# Mutating a minibinder against Lotharella dynein light chain

A phenylalanine stood out on one strand of the target, dynein light chain from Lotharella, its ring covered by a strand and a helix of a 65-residue minibinder.

Target sequence: MSDAKRPEAKKPEAKKDQNLVVIKVCKMAENMADIAVKTMIEGLEQSNDLHQAADYVKKKFEADKFVDEASGEKISTKGVWHCCIGRKFGAFVTFAEGNYIQFYYRQLCVIIWKSS

Starting binder: GKETIIIDEYGEFITLEEFIEKAKKGKVKLVIDKYGTKHIIILPEDEVYVSEDENTKVIEFNLNQ

Co-folded model of the target and the binder:
């Protein structure tokens, strides 16, 4: 029988992906921006492709079920939302004032906005 | 009210005239929601993914001449 042994190395936590976010433009409340970023990362982790990840974000925002974890108060995301993901793209978007965010996650540019 | 943002492929604000010149050189996605609000995404080099559902239309055009 072989008795060769190696110590097991602990794997790093995969949950540190938020440190890879660079917010370029934020035209929304800070708590809404936080859930936008977290929801996008959640979508990327749960989806098989970027199209499904974009749809995940739209669906979660339009469900209007977010709660501020610190205060327990609802964060309203009522309305029609859009999410666009890509490495490089230009955009011309119109949004309800106070409902736009643009950030990078790794090599992806993400914009999330409410049109109505 | 409503606000408009116009950005290039590097995420930088540009004028409408600059956006039109870039759009003429490549594919665009026209995104139309159930209320008729329109948004334009320029797809110059890489795949770009825009969220969809049964109430959102995404129409691709190639305006390159």
């Amino acid at each position: 029988m072989s008795d060769a042994k190696r110590p097991e190395a602990k794997k790093p936590e995969a949950k540190k992906d938020q440190n890879l976010v660079v917010i370029k433009v934020c035209k929304m409340a800070e708590n809404m921006a936080d859930i936008a970023v977290k929801t996008m990362i959640e979508g990327l982790e749960q989806s098989n492709d970027l199209h499904q990840a974009a749809d995940y974000v739209k669906k979660k925002f339009e469900a209007d079920k977010f709660v501020d974890e610190a205060s327990g108060e609802k964060i309203s995301t009522k309305g029609v939302w859009h999410c666009c993901i890509g490495r490089k793209f230009g955009a011309f978007v119109t949004f309800a004032e106070g409902n736009y965010i643009q950030f990078y996650y790794r090599q992806l540019c993400v914009i999330i906005w409410k049109s109505s | 009210g409503k606000e408009t943002i116009i950005i290039d492929e590097y995420g930088e604000f540009i004028t409408l005239e600059e956006f039109i010149e870039k759009a003429k050189k490549g594919k665009v996605k026209l995104v139309i929601d159930k209320y008729g609000t329109k948004h334009i995404i320029i797809l110059p080099e890489d795949e770009v993914y825009v969220s969809e559902d049964e109430n959102t239309k995404v129409i691709e055009f190639n305006l390159n001449q």

That residue, target Phe92, met binder Thr4, Ile6, Leu16 and Phe19. Every structure and binding outcome here was computed, not measured. Each design mutated the parent sequence, the best binder so far, and its mutations were carried forward only where stated.

## Design 1

In this model, Glu3→Arg, Glu12→His, Asp33→Ile and Val48→Pro appeared to weaken binding. Salt bridges to target Lys27 and Lys24 disappeared. Arg3 paired with target Glu97 instead, while Ile33 and Pro48 gained packing against target Trp113 and Cys84, respectively, apparently without making up the loss.

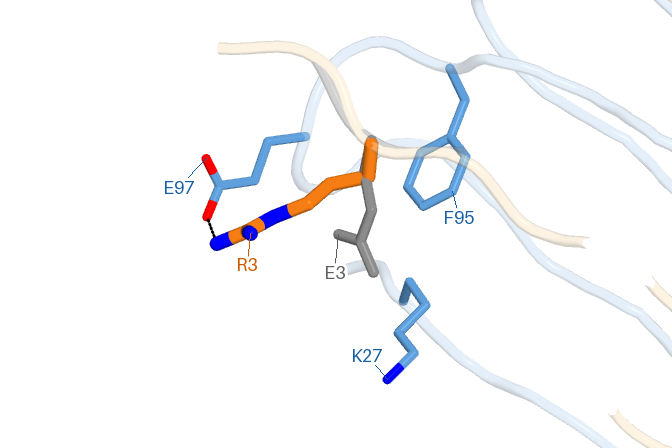
Glu3→Arg beside target Lys27, Phe95 and Glu97, with the old side chain gray, the new one orange and target residues blue. Dashes in these pictures mark polar contacts in a single prediction; a bond that most other predictions lack is treated as absent in the text.

## Design 2

There was reason to expect that Glu9→Val, Glu12→Leu, His39→Glu and Val50→Ala made binding much weaker. No reliable bound structure emerged. Removing the acid that paired with target Lys24, or shrinking the side chain against target Cys84, may have contributed.

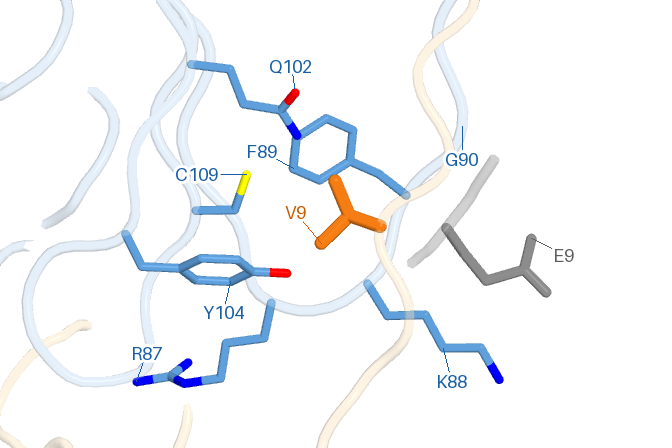
Glu9→Val with target Arg87, Lys88, Phe89 and Gly90.

## Design 3

With Asp33→Glu and Lys38→Ile applied, predicted binding was enhanced, and both entered the parent sequence. Asp33 had only grazed the target, whereas the longer glutamate hydrogen-bonded to target His82 and Ser115. Ile38, like the lysine, made no lasting contact. The added reach plausibly helped, though neither mutation was tried alone.

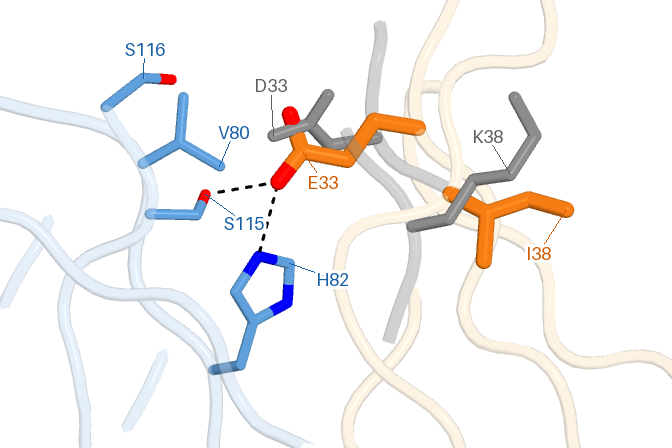
Asp33→Glu and Lys38→Ile with target Val80, His82, Ser115 and Ser116.

## Design 4

For the Ile6→Val, Ile40→Phe, Ile41→Ser and Asp53→Asn variant, the modelled interface bound worse. Neutral Asn53 still touched target Lys58 but lost the salt bridge, a possible cost. Phe40 traded target His82 for Val93, while Val6 and Ser41 preserved the contacts with target Phe92.

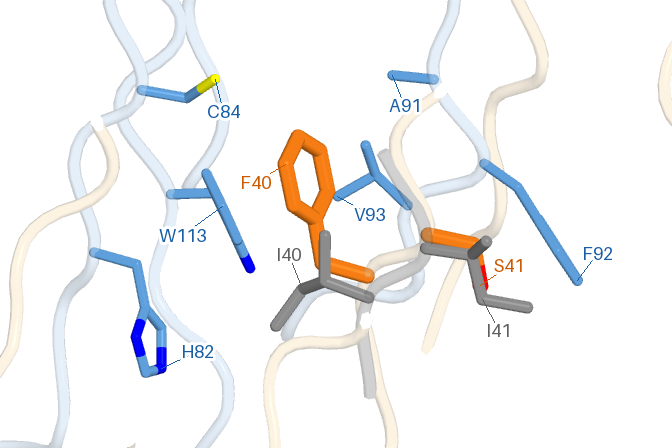
Ile40→Phe and Ile41→Ser with target His82, Phe92, Val93 and Trp113.

## Design 5

The predicted effect of Phe19→Lys and Ser51→Arg was far weaker binding. The binder could not be placed with confidence. Phe19 had covered target Ala91 and Phe92, and Ser51 had hydrogen-bonded to the backbone of target Cys83. Long, positive side chains probably suited neither that nonpolar patch nor the space beside target Lys58.

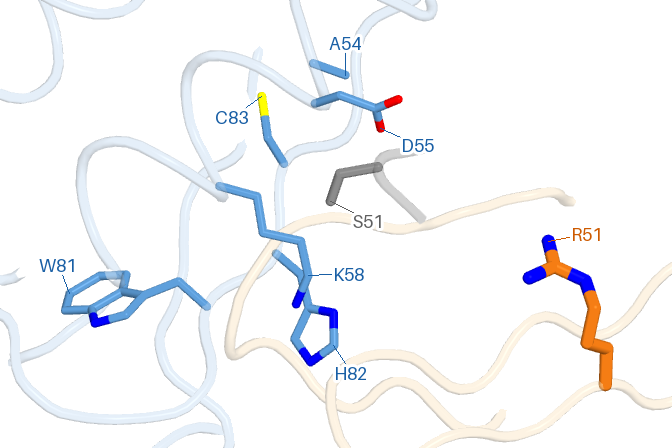
Ser51→Arg, overlaid on the earlier design's pose, with target Ala54, Lys58 and Cys83.

## Design 6

In this model, Lys2→Ile and His39→Ser appeared to improve binding, and both were kept. On the binder's third strand, His39 had scarcely reached the target. Ser39 formed backbone hydrogen bonds with target Thr94 and both packed against and hydrogen-bonded to target Trp113, perhaps because its small size let the strand settle closer. Ile2 gave up the lysine's hydrogen bond to target Ser115.

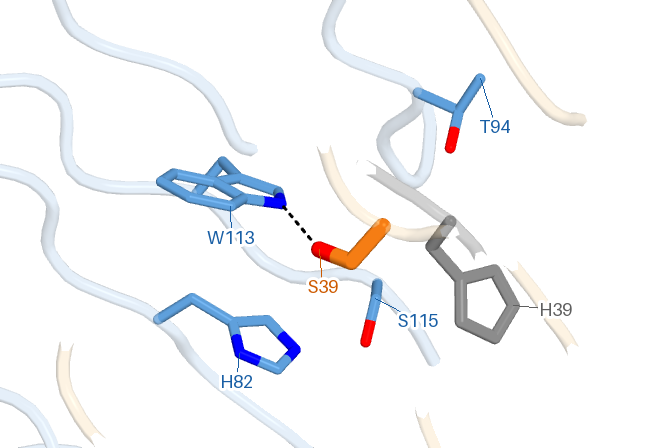
His39→Ser with target His82, Thr94, Trp113 and Ser115.

## Design 7

Glu9→Pro and Leu43→Tyr were expected to make binding much weaker. The complex was too uncertain to interpret. In the parent sequence, these loop residues lay along target Lys88 to Gly90, where proline's rigidity or tyrosine's bulk may have fitted poorly.

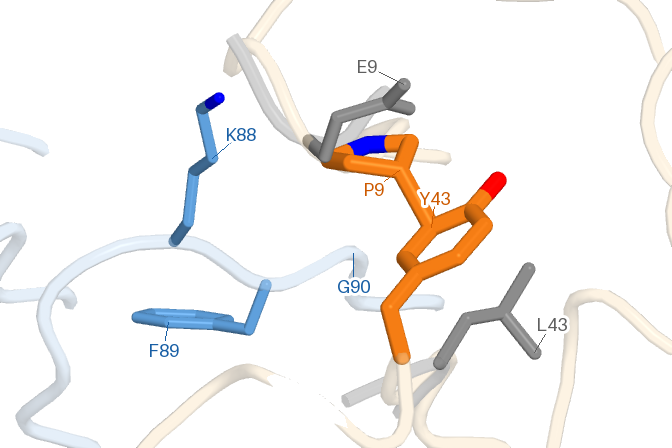
Glu9→Pro and Leu43→Tyr with target Lys88, Phe89 and Gly90.

## Design 8

With Glu9→Asp and Ile42→Ala applied, computed binding was sharply reduced. Both shorter side chains lost their packing against target Phe89, although Ala42 gained a backbone hydrogen bond to target Gly90. Charge was unchanged, suggesting that covering the aromatic ring mattered.

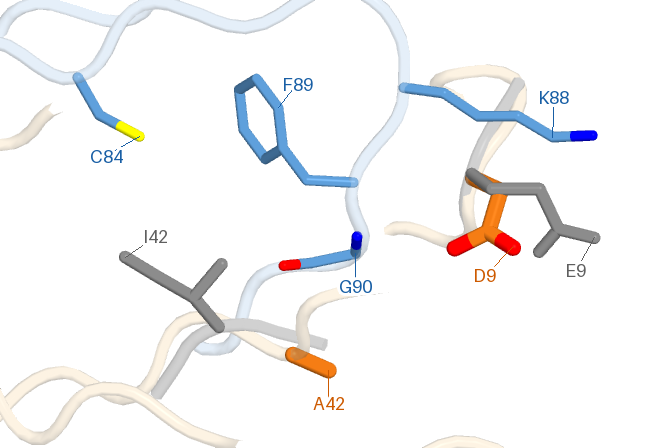
Glu9→Asp and Ile42→Ala with target Cys84, Lys88, Phe89 and Gly90.

## Design 9

The Gly1→Tyr and Val48→Trp variant was predicted to bind far worse. Tyr1 kept the backbone bond to target Glu97 and added packing there. Trp48 lost valine's contact with target Phe89, and binder Ile40 came away from target Cys84 and Ala91. Tryptophan may have been too bulky for this loop.

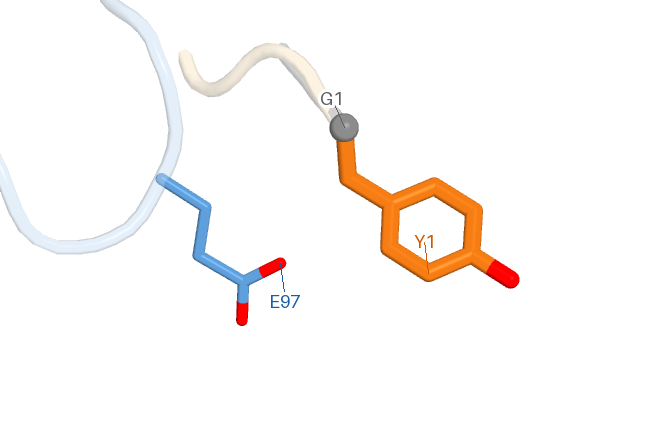
Gly1→Tyr beside target Glu97.

## Design 10

The expected effect of Asp8→Arg, Glu9→Leu, Ile42→Gln and Val50→Thr was much weaker binding. No dependable arrangement was found. Polar groups had replaced the hydrocarbon that Ile42 and Val50 laid against target Phe89 and Cys84, one possible cause alongside the loss of negative charge near target Lys88.

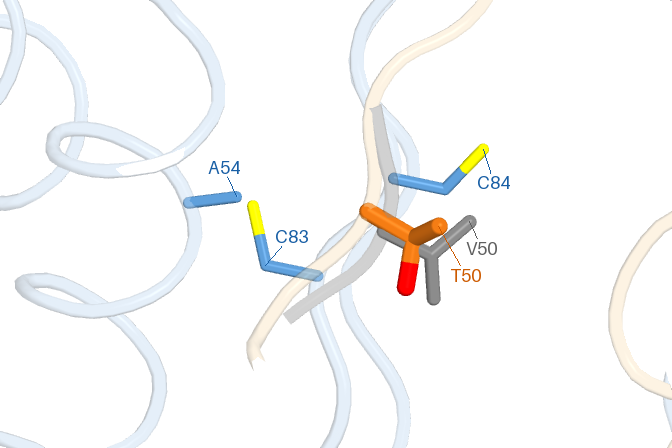
Val50→Thr with target Ala54, Cys83 and Cys84.

## Design 11

In this model, Ser39→Ile and Glu47→Asp left the binder far worse at binding. Ile39 lost serine's bonds to target Thr94 and Trp113, while position 47 stayed peripheral. Like histidine before it, isoleucine hardly engaged the target, consistent with position 39 favoring a small polar residue.

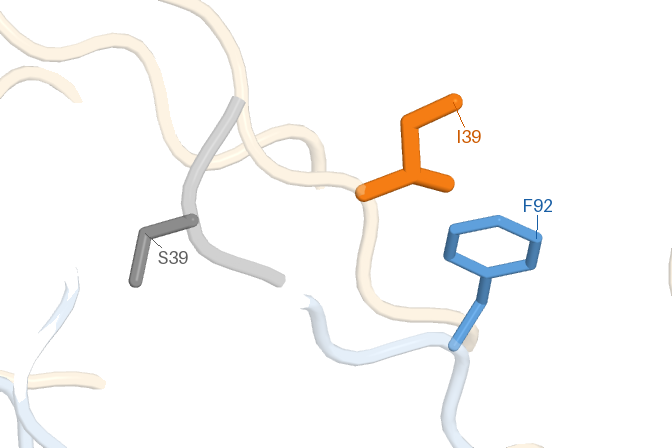
Ser39→Ile near target Phe92, with the old binder overlaid on the new pose.

## Design 12

There was reason to expect that Glu3→Ile and Ile40→Leu made binding weaker. Ile3 kept the backbone pairing with target Phe95 but could not form a salt bridge to target Lys27, echoing Design 1. Leu40 also lost contact with target Ala91, so either mutation could have been responsible.

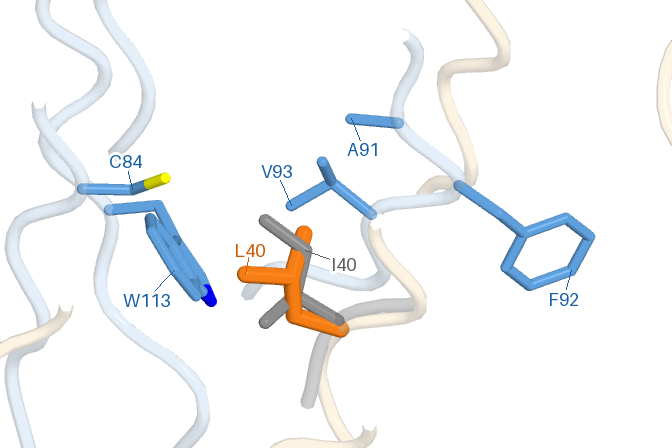
Ile40→Leu with target Cys84, Ala91, Val93 and Trp113.

## Design 13

With Ile6→Val and Gly11→Arg applied, predicted binding fell steeply. The binder's position became uncertain. Gly11 had hydrogen-bonded through its backbone to target Gln102, and its loop may have lacked room for arginine. Val6, also present in Design 4, could not be ruled out.

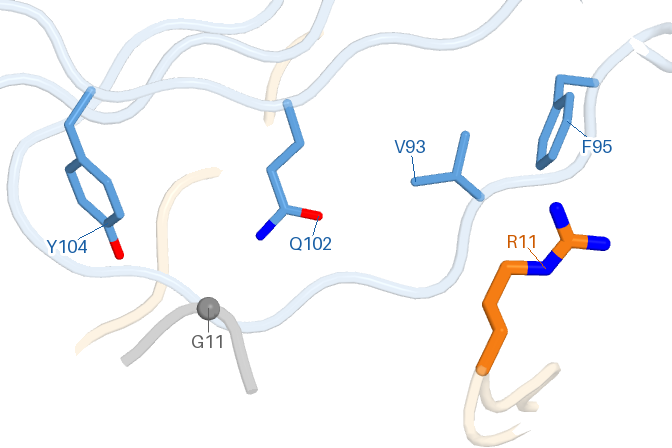
Gly11→Arg, overlaid on the earlier design's pose, with target Val93, Phe95, Gln102 and Tyr104.

## Design 14

The Glu3→Leu, Phe19→Leu, Ile40→Val and Ile41→Leu variant was computed to bind far worse. No trustworthy complex resulted. It lacked both the charge facing target Lys27 and the ring against target Phe92, hinting that hydrophobicity alone could not replace them.

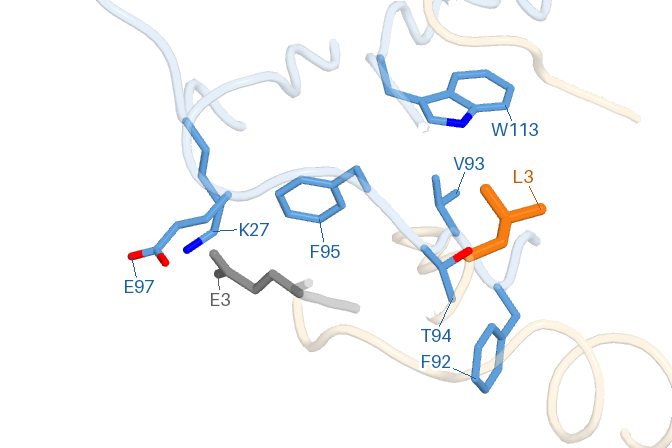
Glu3→Leu, overlaid on the earlier design's pose, with target Lys27, Phe95 and Glu97.

## Design 15

The modelled effect of Gly11→Ala and Tyr49→Leu was much weaker binding. New contacts could not be assigned reliably. Tyr49 had rested against target Leu50 and His51, which leucine may have covered less well. Alternatively, position 11 may have needed glycine's backbone freedom.

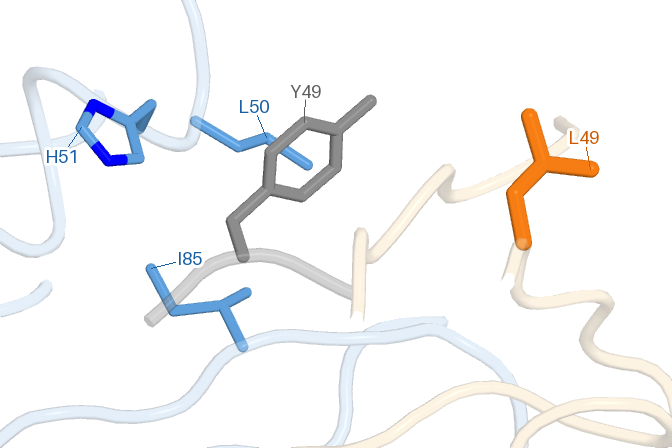
Tyr49→Leu, overlaid on the earlier design's pose, with target Leu50, His51 and Ile85.

## Design 16

In this model, Glu12→Asp and Phe19→Tyr appeared to weaken binding greatly. Local contacts did not explain this: Asp12 kept the salt bridge to target Lys24, and Tyr19 retained its packing while adding a hydrogen bond to target Phe92. Elsewhere, binder Ser39 and Ile41 lost backbone bonds to the target.

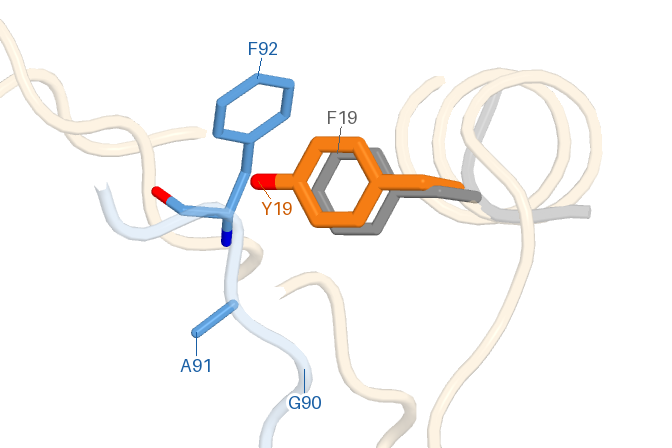
Phe19→Tyr with target Gly90, Ala91 and Phe92.

## Design 17

Gly26→His, Glu33→Asp, Leu43→Val and Glu47→Asp were expected to make binding stronger, and all were kept. The restored Asp33 lay against target Val80 and hydrogen-bonded to target Ser115 and Ser116, while binder Val31 and Tyr35 gained packing nearby. His26, Val43 and Asp47 made little or no contact.

The backbone bond to target Gly90 passed from binder position 43 to 42, and that to target Phe92 from 41 to 40. The third strand had apparently slid by one residue, which might explain why aspartate now fitted, though no mutation was isolated.

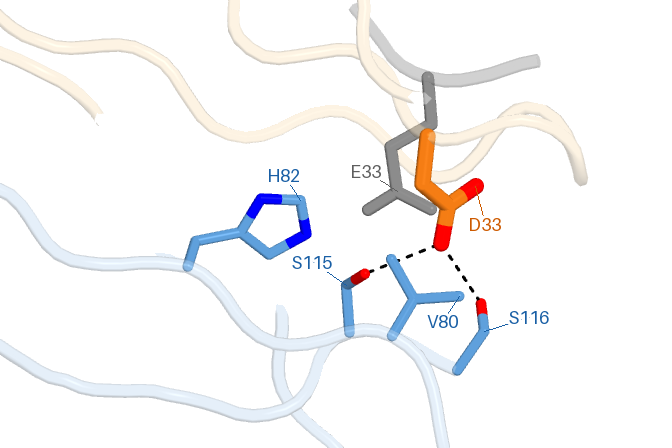
Glu33→Asp with target Val80, His82, Ser115 and Ser116.

## What the predictions favored

Design 17 was the best overall, predicted to bind far better than the start. It carried Lys2→Ile, Gly26→His, Lys38→Ile, His39→Ser, Leu43→Val and Glu47→Asp.

Final binder: GIETIIIDEYGEFITLEEFIEKAKKHKVKLVIDKYGTISIIIVPEDDVYVSEDENTKVIEFNLNQ

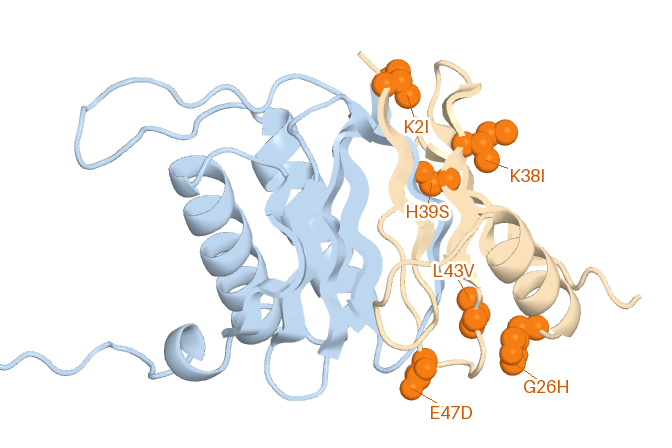
The final complex, with the target pale blue, the binder pale orange and side chains that differ from the start as orange spheres.

The predictions favored backbone pairing along target Gly90 to Phe95 and Cys83 to Ile85, surrounded by nonpolar packing. Binder Ile6 and Phe19 covered target Phe92, binder Ile41, Val48 and Val50 covered the target's Cys84 and Phe89 patch, and binder Tyr49 met target Leu50 and His51. Acids at binder positions 3, 12 and 53 matched target Lys27, Lys24 and Lys58. Also favored were a small polar residue at 39 beside target Trp113, an acid at 33 near target Ser115, glutamate at 9 and glycine at 11.

Because mutations came in groups, each preference remained an inference. The predictions argued against removing those acids, enlarging binder positions 11, 39, 48 or 51, replacing binder Phe19, and uncovering target Phe89.